Designing a minibinder for a LuxR-type regulator

A phenylalanine juts from a helix of the target, its oily ring set among mostly polar and charged neighbours. The protein is a LuxR C-terminal-related transcriptional regulator from Pseudomonadota, possibly just one domain of it, and its partner here is a 75-residue minibinder. Every verdict on binding is a prediction from a modelled interface, with structures and outcomes computed rather than measured.

Target sequence: LKGRQLGADDYVTKPIDFDVLGTIIAARLAHVARTDVWVRDVQLNDREVETLTWVARGKTSVEIAQILALSKRTVDFHIDNAREKLGVSTRTEAAIKAVTGRLIDP

Starting binder: SSPPHQELIRQIENIMRDIREGRGTYSEAIRRLKALIEEIKNAPISFYDRQDLLQDAHELSDYAAKMYAAELAAQ

Folding the sequences together gives this model.
């Protein structure tokens, strides 16, 4: 338990606000940088890095599918694999953890 | 979506889940996907649903083949 958790996950009736996402990522980066831990043993494959990098850049799975010429289901599969490897429950947490652990460089 | 379409989606998702959770082998996943592709081709589903599922299955088969090759190279 490291004290601070991101605020309420907002499953809103409207699309994710990417300014809000950017703010959450920045606040999380400031917090986690002080405790640089546990991600050193995680190895993400090329597809996991690629898809999660676009998540960190604020793209939806549909947009990532278009960018990479993959189906949305395949994009979500790679994000889910990355999430499982990182031990987190949301794609936002996965993107944050991957950035702070220097597994991706968005 | 139709019941046959939903069942085929479930089969794809089961293979994805097994891969993610480390159940079975990549060669087994490839064999399952080859059988699933034939099932998709013959299923009583719309043209667009068939094409979407074929894309899913082919992409997953390609992924499994690449992961299998990577395992062999890492030995």
């Amino acid at each position: 338990l490291k004290g601070r958790q991101l605020g309420a996950d907002d499953y809103v009736t409207k699309p994710i606000d990417f300014d809000v996402l950017g703010t959450i990522i920045a606040a999380r980066l400031a917090h986690v940088a002080r405790t640089d831990v546990w991600v050193r043993d995680v190895q993400l494959n090329d597809r996991e890095v690629e898809t999660l990098t676009w998540v960190a850049r604020g793209k939806t799975s549909v947009e990532i599918a278009q960018i990479l010429a993959l189906s949305k289901r395949t994009v979500d599969f790679h994000i889910d694999n990355a999430r499982e490897k990182l031990g987190v429950s949301t794609r936002t947490e996965a993107a944050i953890k991957a950035v702070t652990g220097r597994l991706i460089d968005p | 979506s139709s019941p046959p379409h939903q069942e085929l989606i479930r089969q794809i998702e089961n293979i994805m889940r097994d891969i993610r959770e480390g159940r079975g082998t990549y060669s087994e996943a490839i064999r399952r996907l080859k059988a699933l592709i034939e099932e998709i081709k013959n299923a009583p589903i719309s043209f667009y649903d068939r094409q979407d599922l074929l894309q899913d299955a082919h992409e997953l088969s390609d992924y499994a083949a690449k992961m299998y090759a990577a395992e062999l190279a890492a030995q």

That ring, target Phe77, meets Met16 and Ile19 from the binder's first helix and Leu60 and Tyr63 from its third. One turn away, target Arg73 lies against binder Ile9 and Met16 and forms salt bridges with binder Glu13 and Asp56. Each design below makes substitutions in the parent, meaning the best binder so far.

Would Met16 to Arg with Asp56 to Thr make binding worse or better?

Prediction: Much worse, with no reliable bound arrangement. In the parent, Met16 touches target Arg73 and Phe77, while Asp56 pairs with that arginine and hydrogen-bonds to target Ser71. Adding a positive charge and removing a negative one beside an arginine could both hurt.

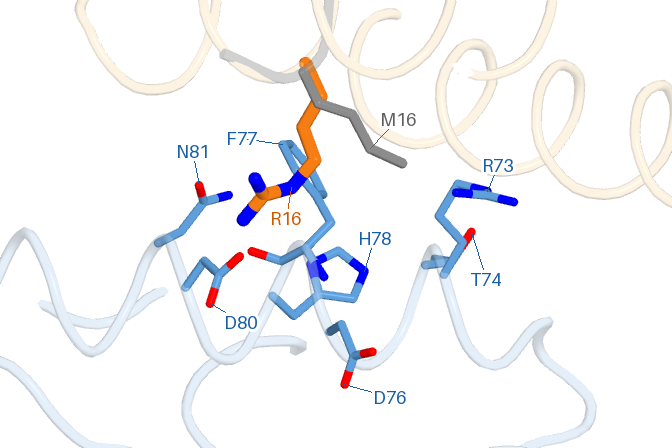
Met16 to Arg on the parent's pose near target Arg73 and Phe77, with the old side chain gray, the new one orange and target residues blue. Each close-up shows one of several predicted models, with close polar atoms joined by dashes; the description keeps to bonds found in a majority of the models.

Suppose Glu59 to Gln is swapped in. Is that an upgrade?

Prediction: No, a steep downgrade. From the third helix, the parent's Glu59 rests against target Leu70 and Thr74 and hydrogen-bonds to Thr74 and to both the backbone and side chain of Ser71. Glutamine is similar in shape, yet gives no dependable complex, suggesting that this arrangement relies on the charged carboxylate.

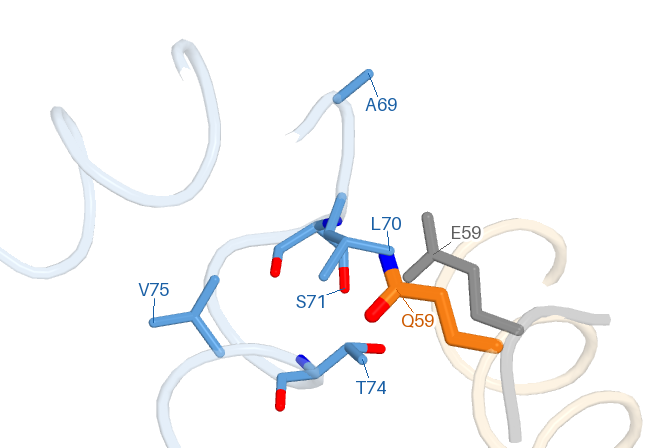
Glu59 to Gln near target Leu70, Ser71 and Thr74.

Is a design with Gln55 to Trp and Glu59 to Arg a poorer binder than the parent?

Prediction: Yes, far poorer, and its placement is uncertain. Both original third-helix residues contact target Ser71. Bulkier side chains may crowd that loop, and arginine cannot accept hydrogen bonds as glutamate does, but their effects cannot be separated.

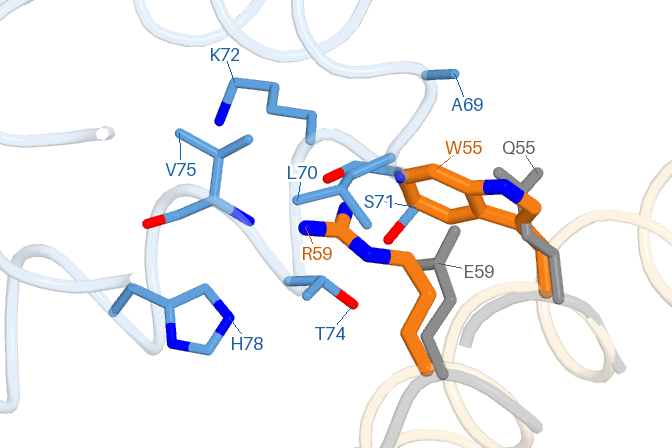
Gln55 to Trp and Glu59 to Arg near target Leu70, Ser71 and Thr74.

What should Met16 to Phe with Glu59 to Tyr do to binding, if anything?

Prediction: Probably weaken it greatly. Rigid rings replace the flexible methionine beside target Arg73 and Phe77 and the glutamate bonded to target Ser71 and Thr74. No convincing complex emerges, and this design alone cannot show which substitution is responsible.

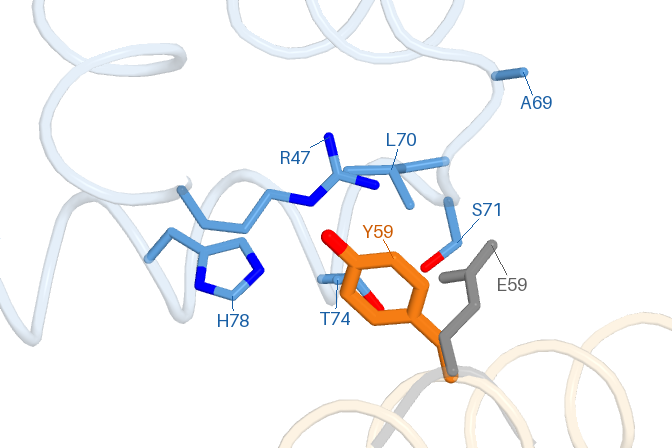
Glu59 to Tyr on the parent's pose near target Arg47, Ser71, Thr74 and His78.

Would Arg20 to Tyr with Glu59 to Ile leave binding worse or better?

Prediction: Neither, it is about the same, so the parent stays. The binder sits differently, however. Position 20, on the first helix, leaves target Asp80, Asn81 and Glu84 to touch target Arg57 and Pro106, hydrogen-bonding to the arginine. Binder Ile59 meets target Glu93 and Ile96 in place of the Ser71 region. The tie therefore says little about how either residue suits the original site.

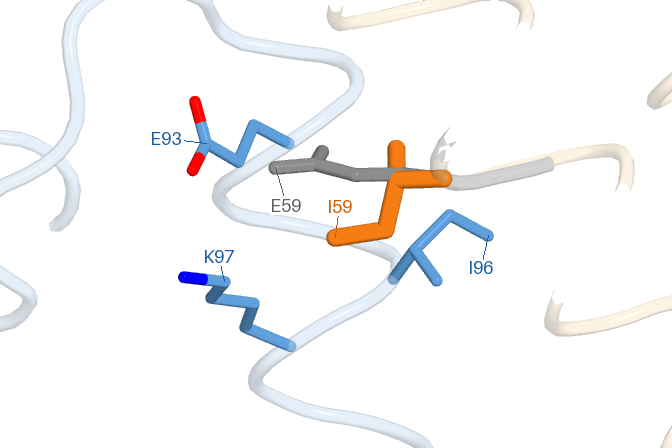
Glu59 to Ile near target Glu93, Ile96 and Lys97, with the parent laid onto the new pose.

Suppose the binder takes Asp56 to Asn and Glu59 to Arg. Is that an upgrade?

Prediction: No, a major downgrade, without a clear docking position. The parent directs both acids toward target Ser71, Arg73 and Thr74. Making one neutral and the other positive plausibly spoils the match to that patch.

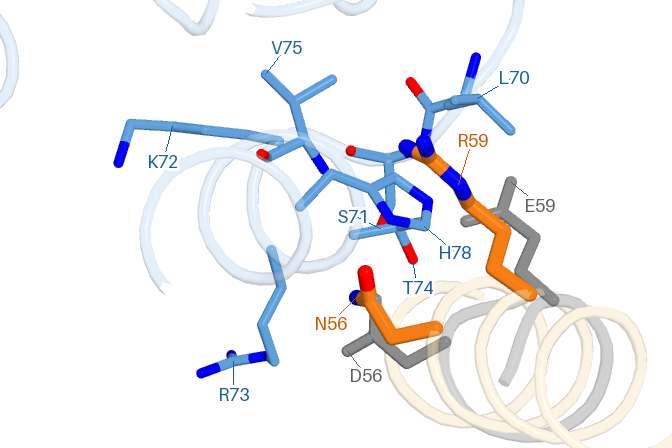
Asp56 to Asn and Glu59 to Arg near target Ser71, Arg73 and Thr74.

Does Arg20 to Ala give a poorer binder than the parent?

Prediction: Yes, a much poorer one that cannot be placed with confidence. Binder Arg20 reaches target Asp80, Asn81 and Glu84. Alanine probably lacks both the length and the charge to engage this acidic stretch.

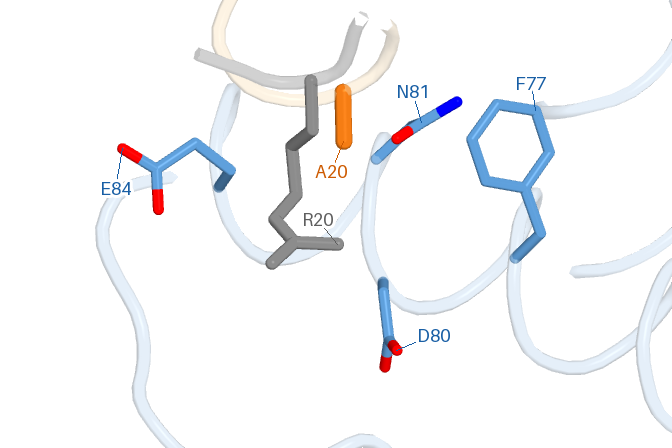
Arg20 to Ala near target Asp80, Asn81 and Glu84.

What would you expect Asp56 to Lys to do to binding?

Prediction: Probably weaken it sharply. Lysine puts a positive charge where the parent has a salt bridge to target Arg73 and a hydrogen bond to target Ser71. Repulsion may be why no well-defined complex appears.

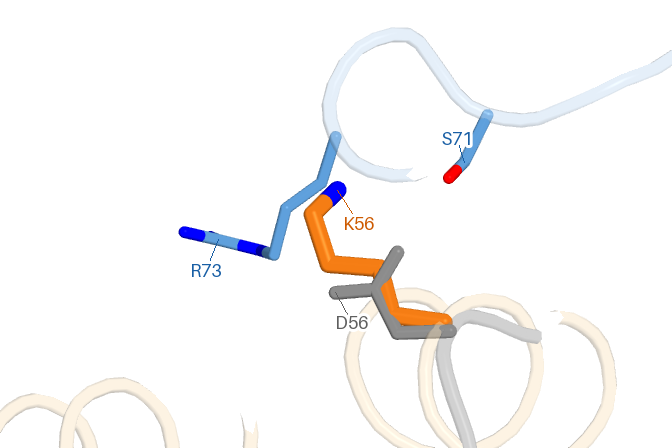
Asp56 to Lys near target Ser71 and Arg73.

Would Glu59 to His make this binder worse or better?

Prediction: Far worse, with its position unresolved. Histidine can form hydrogen bonds, but its compact, mostly neutral ring seems unable to stand in for glutamate at target Ser71 and Thr74.

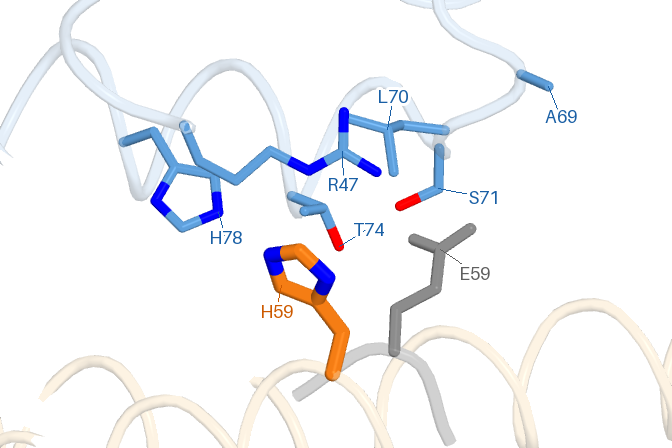
Glu59 to His near target Ser71, Thr74 and His78.

Suppose Met16 to Ile goes in. Would that be an upgrade?

Prediction: No, a large downgrade, and no trustworthy fit is found. Isoleucine remains hydrophobic but is shorter and branches near the backbone. Lying against both target Arg73 and Phe77 may take methionine's slender, flexible shape.

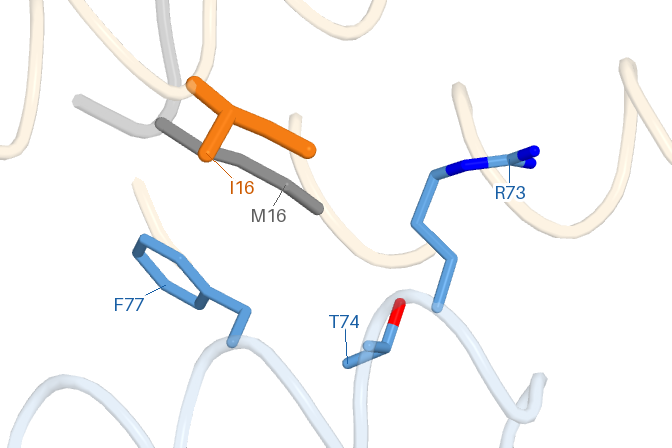
Met16 to Ile near target Arg73, Thr74 and Phe77.

Is the Met67 to Phe design a poorer binder than the parent?

Prediction: Yes, far poorer. Met67, on the binder's third helix, only grazes target Asn45, and phenylalanine finds no lasting partner. Elsewhere, binder Glu13 loses its salt bridge to target Arg73, Ile19 its contact with target Phe77, and Tyr63 its hydrogen bond to target Asn45. The cost appears indirect, though the contacts do not reveal how it spreads.

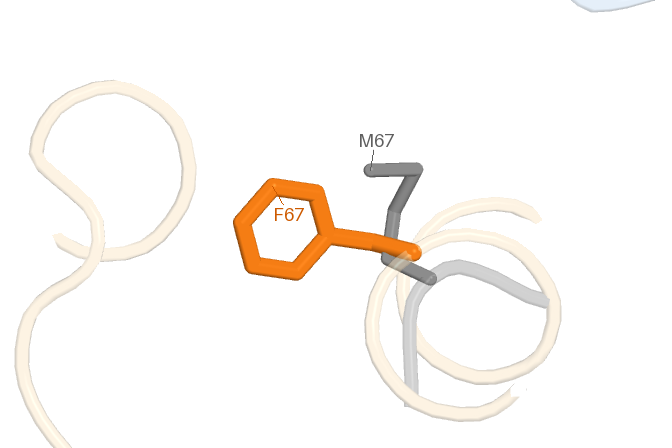
Met67 to Phe, with no target residue near enough to draw.

What is Ile12 to Trp likely to do to binding?

Prediction: Probably weaken it. On the first helix, tryptophan leans against target Arg73, which isoleucine only brushes. Binder Arg20 gains a salt bridge to target Glu84, Gln55 a contact with target Leu70, and Asp56 a hydrogen bond to target Thr74. But binder Glu13 loses its salt bridge, Met16 its contact with target Arg73, and Ile19 its contact with target Phe77. The large ring may displace more useful interactions than it adds.

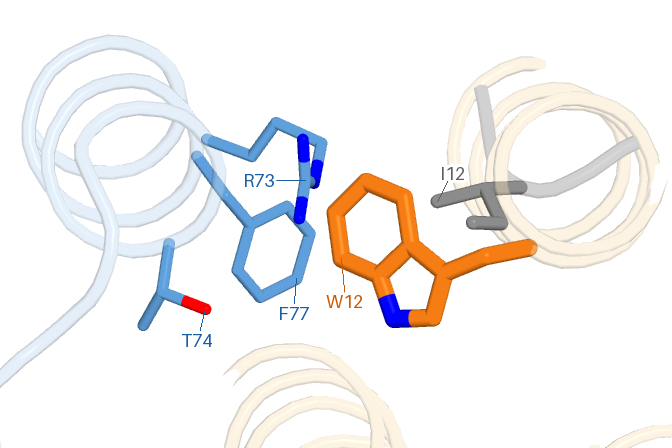
Ile12 to Trp near target Arg73, Thr74 and Phe77.

Would Glu59 to Tyr on its own make binding worse or better?

Prediction: Better, and this design becomes the parent. Tyrosine keeps contact with target Leu70 and Thr74, adds contact with target His78, and trades glutamate's hydrogen bonds for ones to target Arg47 and His78. Its long ring and terminal hydroxyl seem to offer a fit that glutamine and histidine cannot.

The binder shifts, gaining a salt bridge from Asp52 to target Arg73 and a hydrogen bond from Asp56 to target Thr74. It gives up the Glu13 salt bridge, Gln55's contact with target Ser71 and Asp56's close packing against target Arg73, although that last pair keeps its salt bridge. The result also implicates Met16 to Phe in the earlier setback involving this same tyrosine.

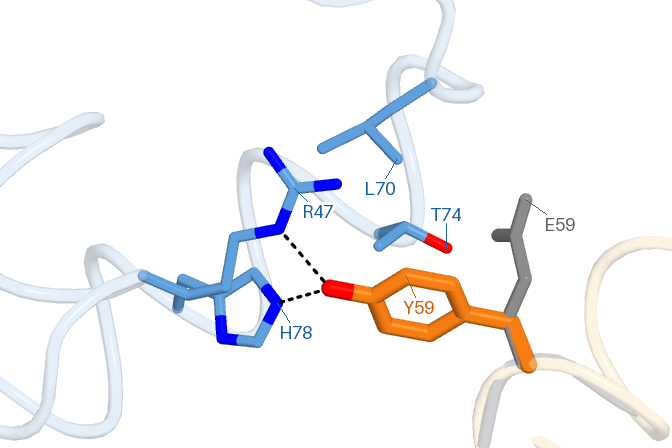
Glu59 to Tyr near target Arg47, Leu70, Thr74 and His78, with the previous binder laid onto the new pose.

Suppose this parent receives Arg20 to Lys and Asp56 to Ser. Is that an upgrade?

Prediction: No, a severe downgrade, with no settled binding mode. In the parent, Arg20 forms a salt bridge with target Asp80 and touches target Glu84, while Asp56 engages target Ser71, Arg73 and Thr74. Lysine keeps the charge but lacks arginine's broad tip, and serine cannot form a salt bridge. Either could matter.

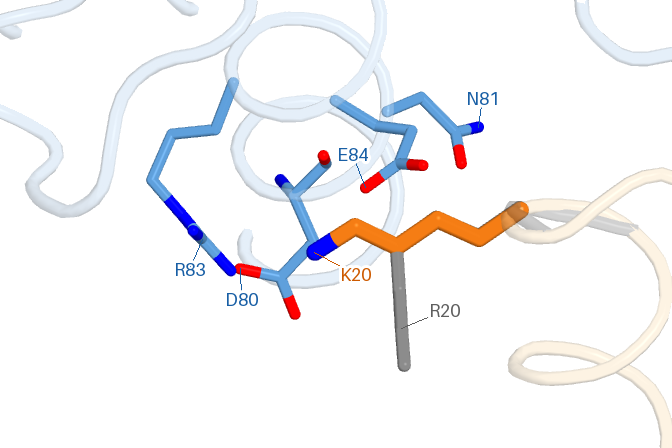
Arg20 to Lys near target Asp80, Asn81 and Glu84.

Do Tyr26 to Ala and Asp56 to Glu make a poorer binder than the parent?

Prediction: Yes, much poorer, and the complex is ill-defined. Tyr26, on the binder's second helix, has no consistent target contact, though it might support the fold. Glutamate keeps Asp56's charge but may be too long for its bonds to target Ser71 and Thr74. Neither explanation is tested alone.

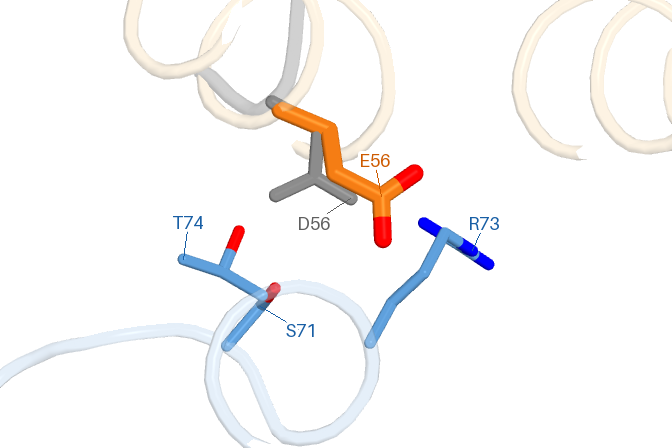
Asp56 to Glu near target Ser71, Arg73 and Thr74.

What effect, if any, should Leu60 to Ile have on binding?

Prediction: Probably a large weakening. Both side chains touch target Phe77 from the third helix, although the binder shifts. The contacts do not explain so large a loss, but branching nearer the backbone might disturb the helix or its fit.

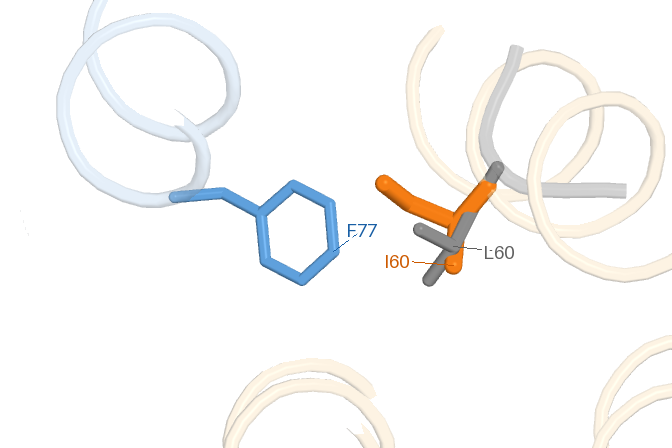
Leu60 to Ile beside target Phe77.

Would Asp56 to Gln with Tyr63 to Met make binding worse or better?

Prediction: Much worse, leaving no credible placement. Glutamine removes the charge paired with target Arg73, and methionine removes the ring lying against target Phe77 and His78. Either loss, or both, could be responsible.

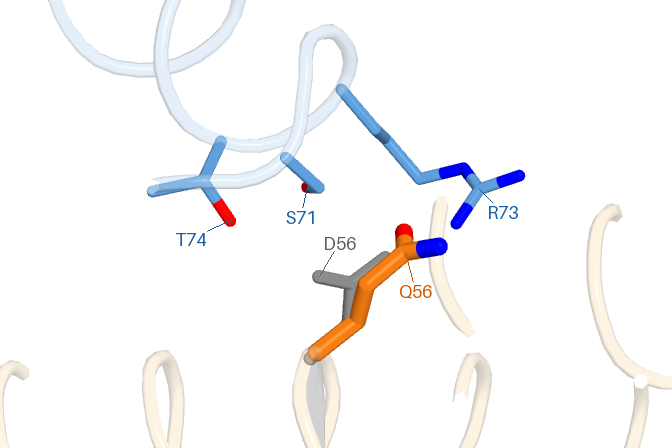
Asp56 to Gln near target Ser71, Arg73 and Thr74.

Suppose Glu21 to Lys and Gly24 to Ala go in together. Is that an upgrade?

Prediction: Yes, an upgrade, and both pass into the new parent. On the first helix, Glu21 has no regular target partner, whereas lysine lies against target Glu84 and forms a salt bridge with it. The binder shifts, and its Glu13 regains the bridge to target Arg73. Loop position 24 makes no sustained contact either way, though alanine might stiffen the loop. The new charge pair is an appealing explanation, but neither substitution is isolated.

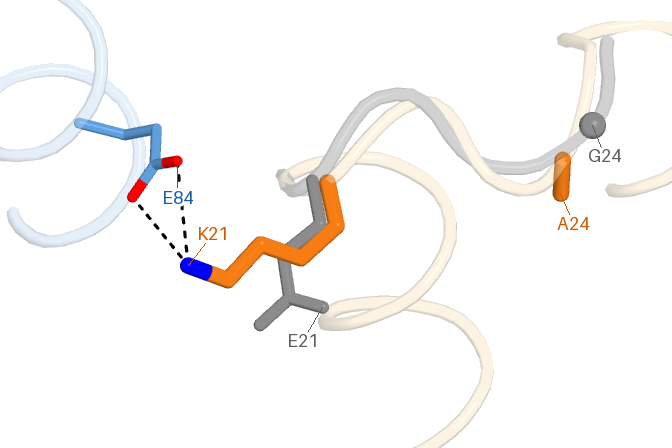
Glu21 to Lys and Gly24 to Ala, shown with target Glu84.

Is Met16 to Arg, on its own, a step down from this parent?

Prediction: Yes, a long step down, with no secure position on the target. Methionine's neutral contact with target Arg73 and Phe77 gives way to a positive charge, which that arginine probably repels.

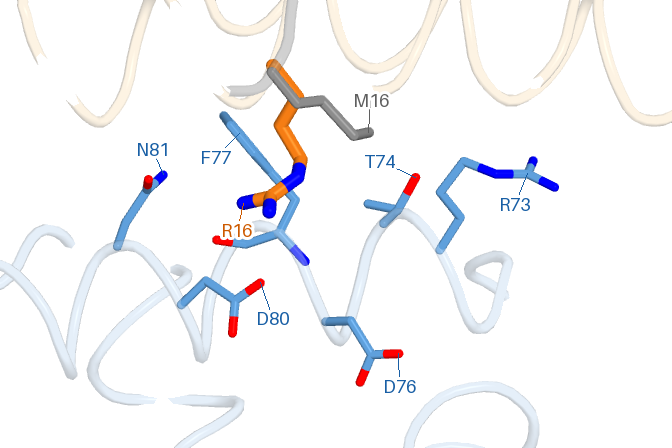
Met16 to Arg near target Arg73, Phe77 and Asp80.

The best design overall carries Glu21 to Lys, Gly24 to Ala and Glu59 to Tyr. It is predicted to bind far better than the starting binder, and its interface is modelled with confidence.

Final binder: SSPPHQELIRQIENIMRDIRKGRATYSEAIRRLKALIEEIKNAPISFYDRQDLLQDAHYLSDYAAKMYAAELAAQ

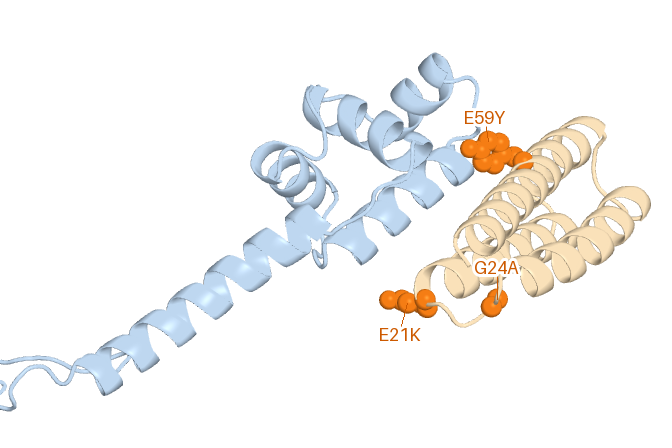
The final complex, with the target pale blue, the binder pale orange and side chains that differ from the start as orange spheres.

Around target Phe77, the predictions favor closely fitted hydrophobic side chains, supplied by binder Met16, Leu60 and Tyr63. Shape seems to matter as much as oiliness, since isoleucine fares badly at 16 and 60, as does phenylalanine at 16 alongside Tyr59. At binder position 59 they favor tyrosine, which covers target Leu70 and Thr74 while reaching target Arg47 and His78. Glutamate is workable there, whereas glutamine and histidine fare poorly.

The predictions also favor complementary charges on either side of the ring. Target Arg73 takes the binder's acidic Glu13 and Asp56, with Ile9 alongside, and every design replacing Asp56 falls far behind, though only lysine is tested alone. Target Asp80 and Glu84 suit long, positive side chains, namely binder Arg20 and probably Lys21. The things to avoid are positive charge at binder positions 16 and 56, a stub at 20, and bulky rings at 12 and 67, which come with lost contacts elsewhere in the modelled interface.